Fitting a nanobody to a bacterial ABM domain protein

The surface we are looking at belongs to a bacterial ABM domain-containing protein. Our nanobody covers a helical patch and the neighbouring strand, where hydrophobic side chains lie among charged ones. Every structure and outcome here is computed, and none has been tested experimentally.

The target sequence: MILVTGSAIARQDSIDEVRRLSLEHVQRSRAEPGCISHAVHVDCENPLKFVFIEQWADRAALLAHFAVPASRGFARALQALVSEPTTLEVYDAARMTGL

The starting nanobody: QVQLQESGGGLVQAGGSLRLSCAGSGRTDSSYVLAWFRQAPGKEREFVSSIWKSDGKLVYRDSVKGRFTIARDNAANAVYLQMNSLKPEDTAVYYCAAIYLQRIEFYWGQGTQVTVSS

Folding the sequences together gives this model.
């Protein structure tokens, strides 16, 4: 299972557009093969900071997601709306069971 | 500023083999993926195989497992796709890609045609 964390810090004048594009992106991606979950959040201590939490079945599913034209378009659109470079971290992860 | 060049495509009969090559130049920083995608007429571009720079992991689309092998030559700065037991459904334009995960940056080659006749 692949865990992805990402962040985008919107400019003050781009908050609504970042929220709109982010919601469209995560909602579309949930129907993609191998998407376990994809959600976007606003940081409680920084209302400009959007945090993405994603789970993908495997690396092939993640790379297919990145190659979707709409996903690449979203990534490009964000670059014009943020005040600093976006971040992305990718983890090879396993759910711990039996806790 | 990443430049990728594919070669090795062509026409082959079903059951045959081809070896695709992708020579690259540009960024060599960590946290990137070298991949092969393919696109058949009227279809979306689809993932075929990848090698992950960070840990050397090899990933294959299920339909090519056991038939295709991805390999990297660090000295030549190249990636290869050995395609064995080719089927008509493998007919497509094959694209080499470098994927930089930090901001999801894709750099594509020009593509090389693979045609598998029955």
């Amino acid at each position: 299972m692949i865990l992805v964390t990402g962040s985008a810090i919107a400019r003050q004048d781009s908050i609504d557009e970042v929220r709109r594009l982010s919601l469209e992106h995560v909602q579309r991606s949930r129907a993609e093969p191998g998407c376990i979950s994809h959600a976007v959040h606003v940081d409680c201590e920084n209302p400009l900071k959007f945090v993405f939490i994603e789970q993908w079945a495997d690396r092939a599913a993640l790379l297919a997601h990145f190659a979707v034209p709409a996903s690449r378009g979203f990534a490009r659109a964000l670059q014009a709306l943020v005040s600093e470079p976006t971040t992305l971290e990718v983890y090879d992860a396993a759910r711990m069971t039996g806790l | 500023q990443v430049q990728l060049q594919e070669s090795g495509g062509g026409l082959v009969q079903a059951g045959g083999s081809l070896r695709l090559s992708c020579a690259g130049s540009g960024r060599t920083d960590s946290s990137y993926v070298l991949a092969w995608f393919r696109q058949a007429p009227g279809k979306e571009r689809e993932f075929v195989s990848s090698i992950w720079k960070s840990d050397g992991k090899l990933v294959y689309r299920d339909s090519v497992k056991g038939r295709f092998t991805i390999a990297r030559d660090n000295a030549a700065n190249a990636v290869y796709l050995q395609m064995n037991s080719l089927k008509p459904e493998d007919t497509a334009v094959y694209y080499c890609a470098a994927i930089y995960l930090q901001r999801i940056e894709f750099y594509w080659g020009q593509g090389t045609q693979v045609t598998v006749s029955s």

Numbering runs sequentially along each chain, without an antibody scheme. Each variant is compared with its parent, the best design so far.

1. We begin in CDR3 with Gln102Arg, where the glutamine grazes target Thr87 and Leu88. Predicted binding is essentially unchanged, so the parent stays. The arginine only brushes target Leu88, apparently finding no partner for its charge.

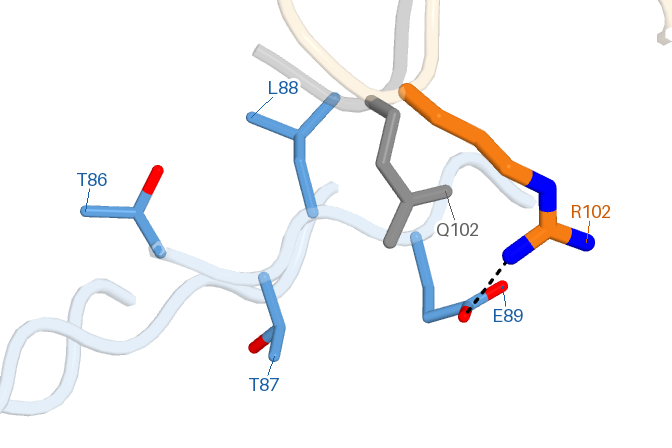
Gln102Arg beside target Thr86, Thr87, Leu88 and Glu89, with the old side chain gray, the new one orange and target residues blue. Throughout, dashed lines are the polar contacts of just the one model drawn; the description keeps to bonds found in a majority of the models.

2. Trp52Gln changes a CDR2 tryptophan lying against target Arg59 and Leu63. Predicted affinity decreases sharply, and we keep tryptophan. The variant cannot be placed reliably, which suggests that the broad ring helps seat the nanobody on the helix.

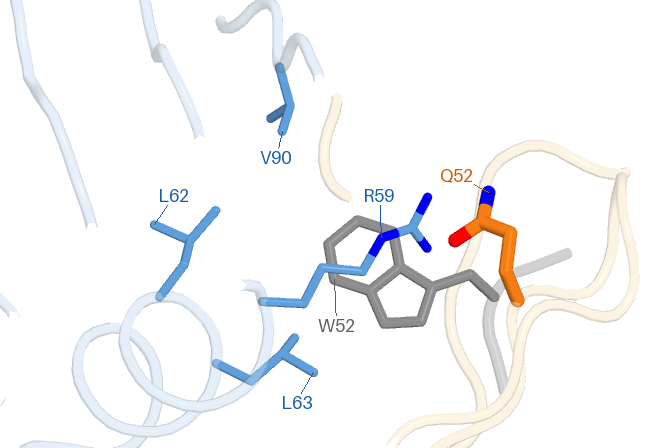
Trp52Gln with target Arg59, Leu62, Leu63 and Val90.

3. Ile104Val shortens a CDR3 residue touching target Phe66 and Leu88. The variant is about level by the score and is set aside. Valine reaches only Phe66, so isoleucine's contact with Leu88 seems to add little.

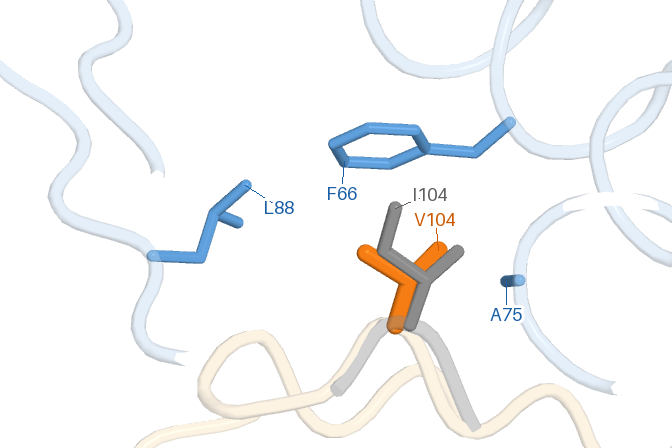
Ile104Val with target Phe66, Ala75 and Leu88.

4. Lys57Tyr replaces a CDR2 lysine resting against target Arg59. Predicted binding is reduced, and lysine stays. Tyrosine still meets Arg59, so the contacts do not explain the loss; perhaps a rigid ring fits less comfortably than a flexible chain.

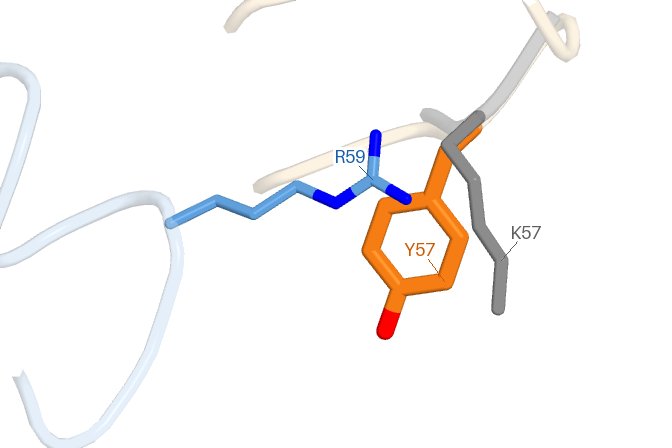
Lys57Tyr beside target Arg59.

5. Trp52Tyr puts a different aromatic where tryptophan covers target Arg59 and Leu63. This variant is far inferior by the score and is dropped. No dependable binding arrangement emerges. Aromatic character alone seems insufficient, and tryptophan's size and shape probably matter.

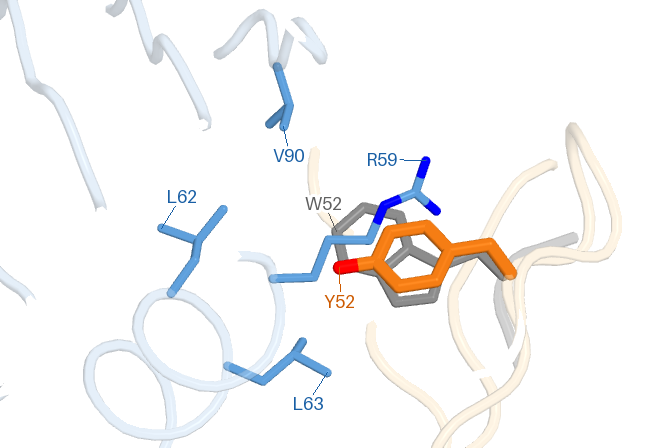
Trp52Tyr with target Arg59, Leu62, Leu63 and Val90.

6. Arg103Lys alters a CDR3 residue that skims target Pro85 and Thr86. Predicted affinity hardly moves, and the parent stands. Lysine makes no lasting target contact, suggesting that arginine's light touch is dispensable.

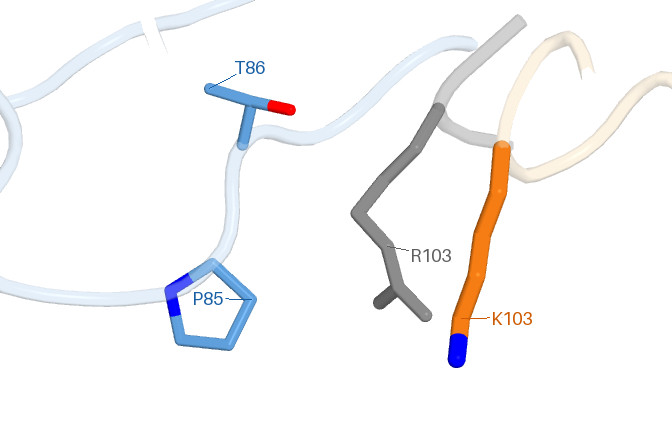
Arg103Lys near target Pro85 and Thr86.

7. Lys57Met removes the positive charge from the side chain lying along target Arg59. Predicted binding is about the same, so we retain lysine. Methionine keeps the contact, and relieving any repulsion between like charges appears to bring little.

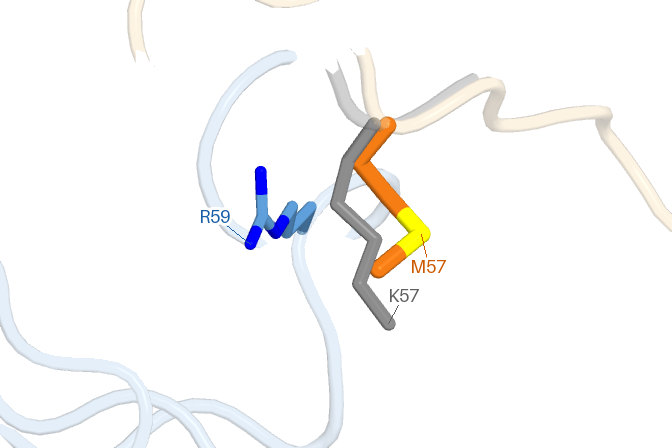
Lys57Met beside target Arg59.

8. Arg103Ser takes both length and charge from the residue brushing target Pro85 and Thr86. By the score it roughly ties with the parent, which stays. Serine has no persistent target contact, and binder Ile104 loses its hold on target Phe66. Position 103 again looks peripheral.

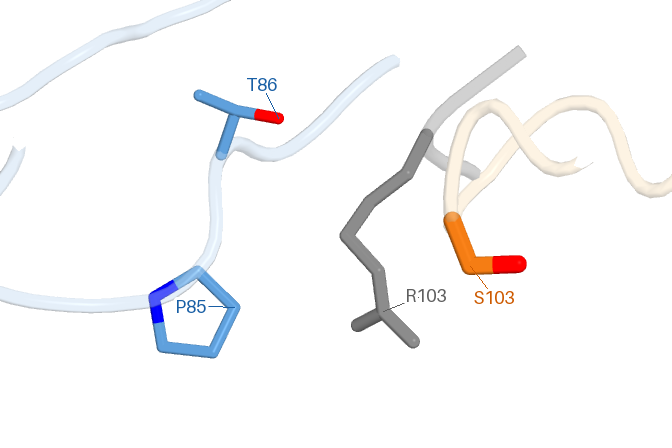
Arg103Ser near target Pro85 and Thr86.

9. Lys57Gln offers a neutral amide where lysine meets target Arg59. Predicted binding is effectively unchanged, and the edit is left behind. Glutamine also rests on Arg59, so this position seems to accept flexible chains, charged or not.

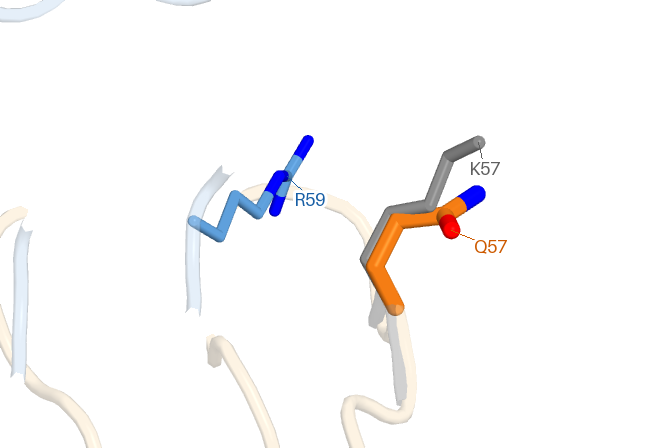
Lys57Gln beside target Arg59.

10. Ile104Lys brings a long, charged chain to where isoleucine touches target Phe66 and Leu88. Predicted affinity increases, and this becomes the parent. Lysine lies against Leu88 but not Phe66, while binder Gln102 gains a hydrogen bond to target Glu89. The benefit may be indirect, with CDR3 settling differently along the strand.

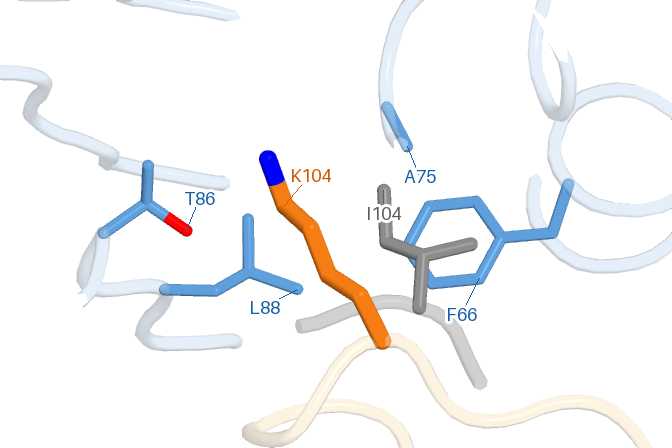
Ile104Lys with target Phe66, Ala75, Thr86 and Leu88.

11. Trp52Tyr is now made on the Lys104 parent, whose tryptophan still contacts target Arg59 and Leu63. Predicted binding is greatly reduced, and tryptophan stays. Again the nanobody has no reliable placement, so the altered CDR3 apparently cannot compensate for the smaller ring.

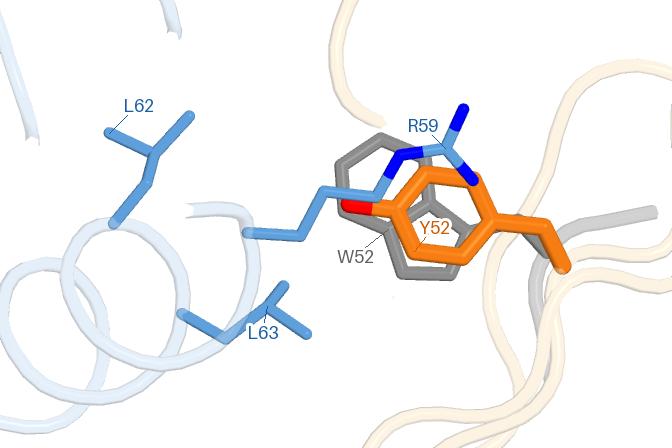
Trp52Tyr with target Arg59, Leu62 and Leu63.

12. Phe106Tyr adds a hydroxyl to a CDR3 ring sitting against target Phe66 and Ala67. Predicted affinity decreases steeply, and the edit is discarded. Tyrosine keeps Phe66 but loses Ala67. The hydroxyl may crowd this nonpolar spot, or be costly to bury without a hydrogen-bond partner.

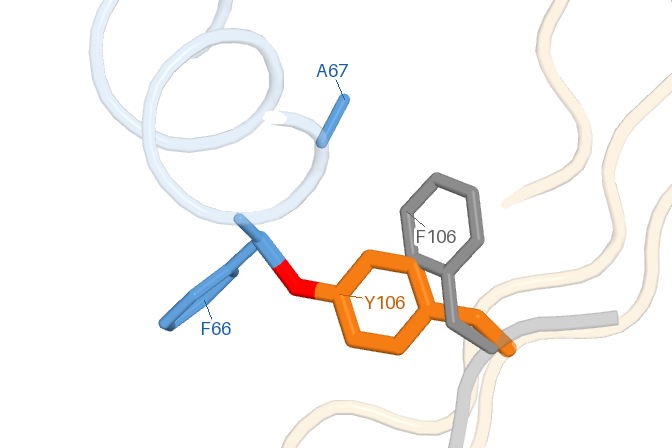
Phe106Tyr with target Phe66 and Ala67.

13. Asp55Leu replaces the CDR2 aspartate that forms a salt bridge with target Arg59. The result is far inferior by the score, so aspartate remains. The variant's position on the target is uncertain. Leucine is similar in size but uncharged, making the lost charge pair the likely cause.

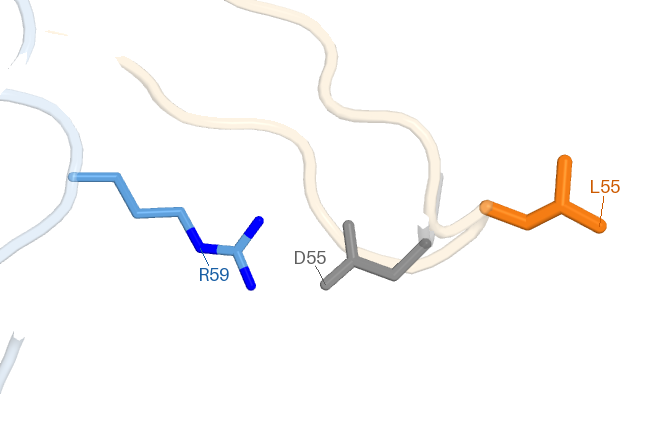
Asp55Leu beside target Arg59, with the variant laid onto the parent's pose.

14. Gln102Arg returns, now with the glutamine hydrogen-bonded to target Glu89. Predicted binding is improved, and we carry Arg102 forward. Arginine forms a salt bridge with Glu89. Since this edit makes little difference in the starting design, Lys104 probably positions the loop so that the charges can meet.

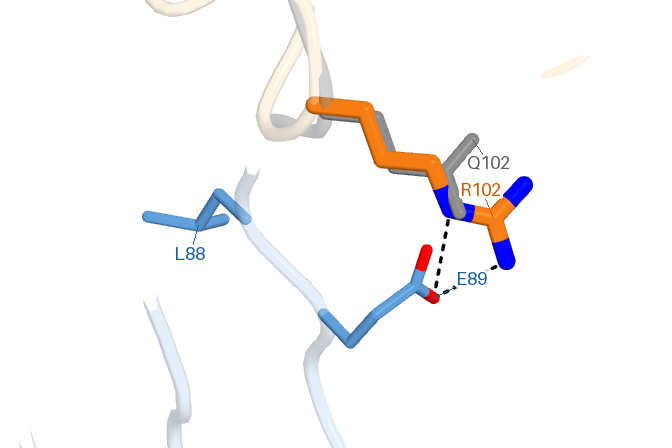
Gln102Arg with target Leu88 and Glu89.

15. Leu101Pro edits a CDR3 leucine that spans target Phe66 and Val90. Predicted affinity decreases, so leucine is retained. Proline touches only Phe66, and binder Lys104 loses a backbone hydrogen bond to target Arg72. Proline's short ring probably both gives up hydrophobic contact and constrains the loop unfavorably.

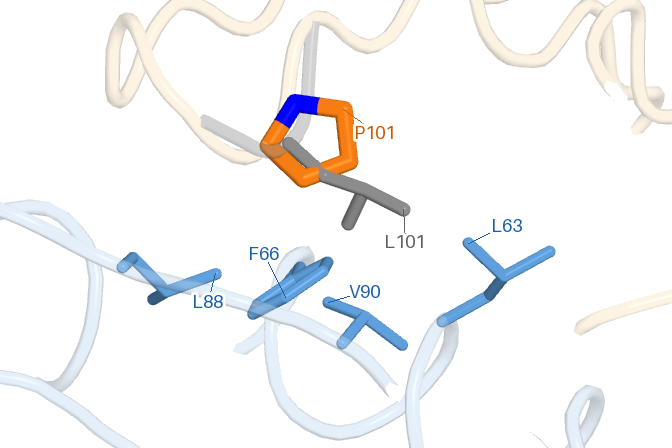
Leu101Pro with target Leu63, Phe66, Leu88 and Val90.

16. Phe106Leu swaps out the ring that, in this parent, contacts target Phe66, Ala67 and Arg72. The variant is superior by the score and becomes the parent. Leucine touches the same residues, so contacts alone do not explain the gain. Considering tyrosine as well, we can infer that a smaller, nonpolar side chain fits more easily.

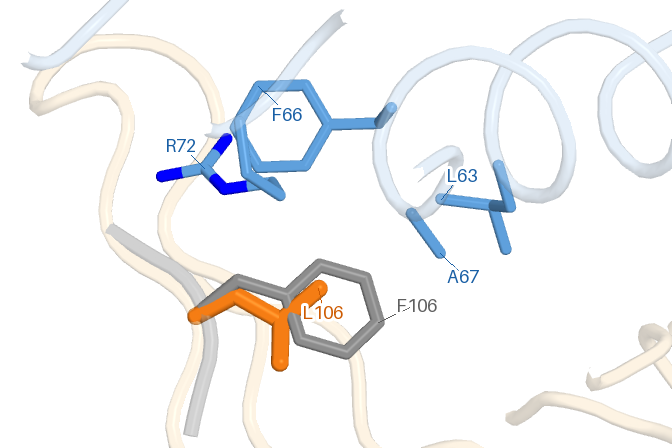
Phe106Leu with target Leu63, Phe66, Ala67 and Arg72.

17. Lys104Tyr replaces a lysine that now lies against target Phe66 and Leu88, with a hydrogen bond to target Thr86 and a backbone hydrogen bond to target Arg72. Predicted binding is nearly unchanged, and lysine stays. Tyrosine keeps the Phe66 and Arg72 contacts but exchanges the others for target Phe74 and Ala75, while binder Arg102 gains a hydrogen bond with target Leu88, backbone to backbone. Gains and losses plausibly balance.

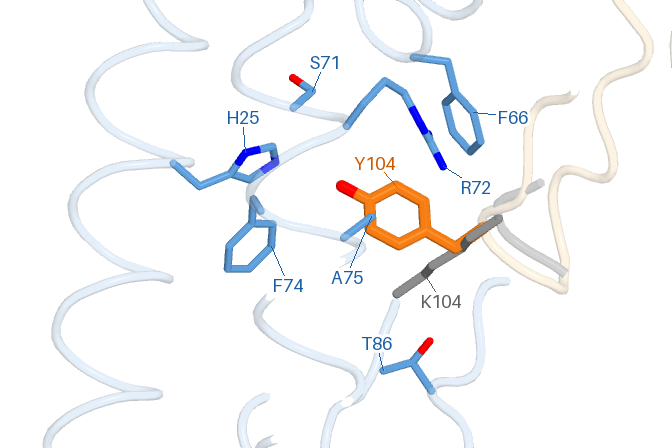
Lys104Tyr with target residues including Phe66, Arg72, Phe74, Ala75 and Thr86.

The best design overall is Gln102Arg + Ile104Lys + Phe106Leu. Its predicted binding is greatly improved over the start, and its interface is modelled with confidence.

Its sequence: QVQLQESGGGLVQAGGSLRLSCAGSGRTDSSYVLAWFRQAPGKEREFVSSIWKSDGKLVYRDSVKGRFTIARDNAANAVYLQMNSLKPEDTAVYYCAAIYLRRKELYWGQGTQVTVSS

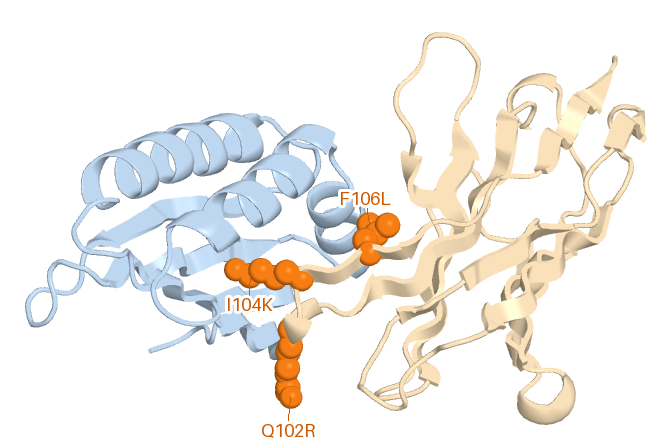
The whole final complex, with the target pale blue, the binder pale orange and side chains that differ from the start as orange spheres.

So what does this target want? Around target Arg59 and Leu63, the predictions favor a broad tryptophan ring at binder position 52 and a negatively charged aspartate at 55. The binder's Val33, Phe37, Phe47, Val59, Ile99 and Trp108 also cover the helical patch, though no edit tests them.

In CDR3, the predictions favor leucine at 101 and 106, both against target Phe66, and arginine at 102 to pair with target Glu89. That pairing appears only after binder position 104 changes from isoleucine to lysine. A long side chain with a polar tip seems to suit 104, since tyrosine later does about as well. Binder position 103 is tolerant, and 57 accepts flexible chains.

The predictions argue against shrinking the binder's Trp52, removing the charge at 55, putting proline at 101, or placing tyrosine at 57 or 106.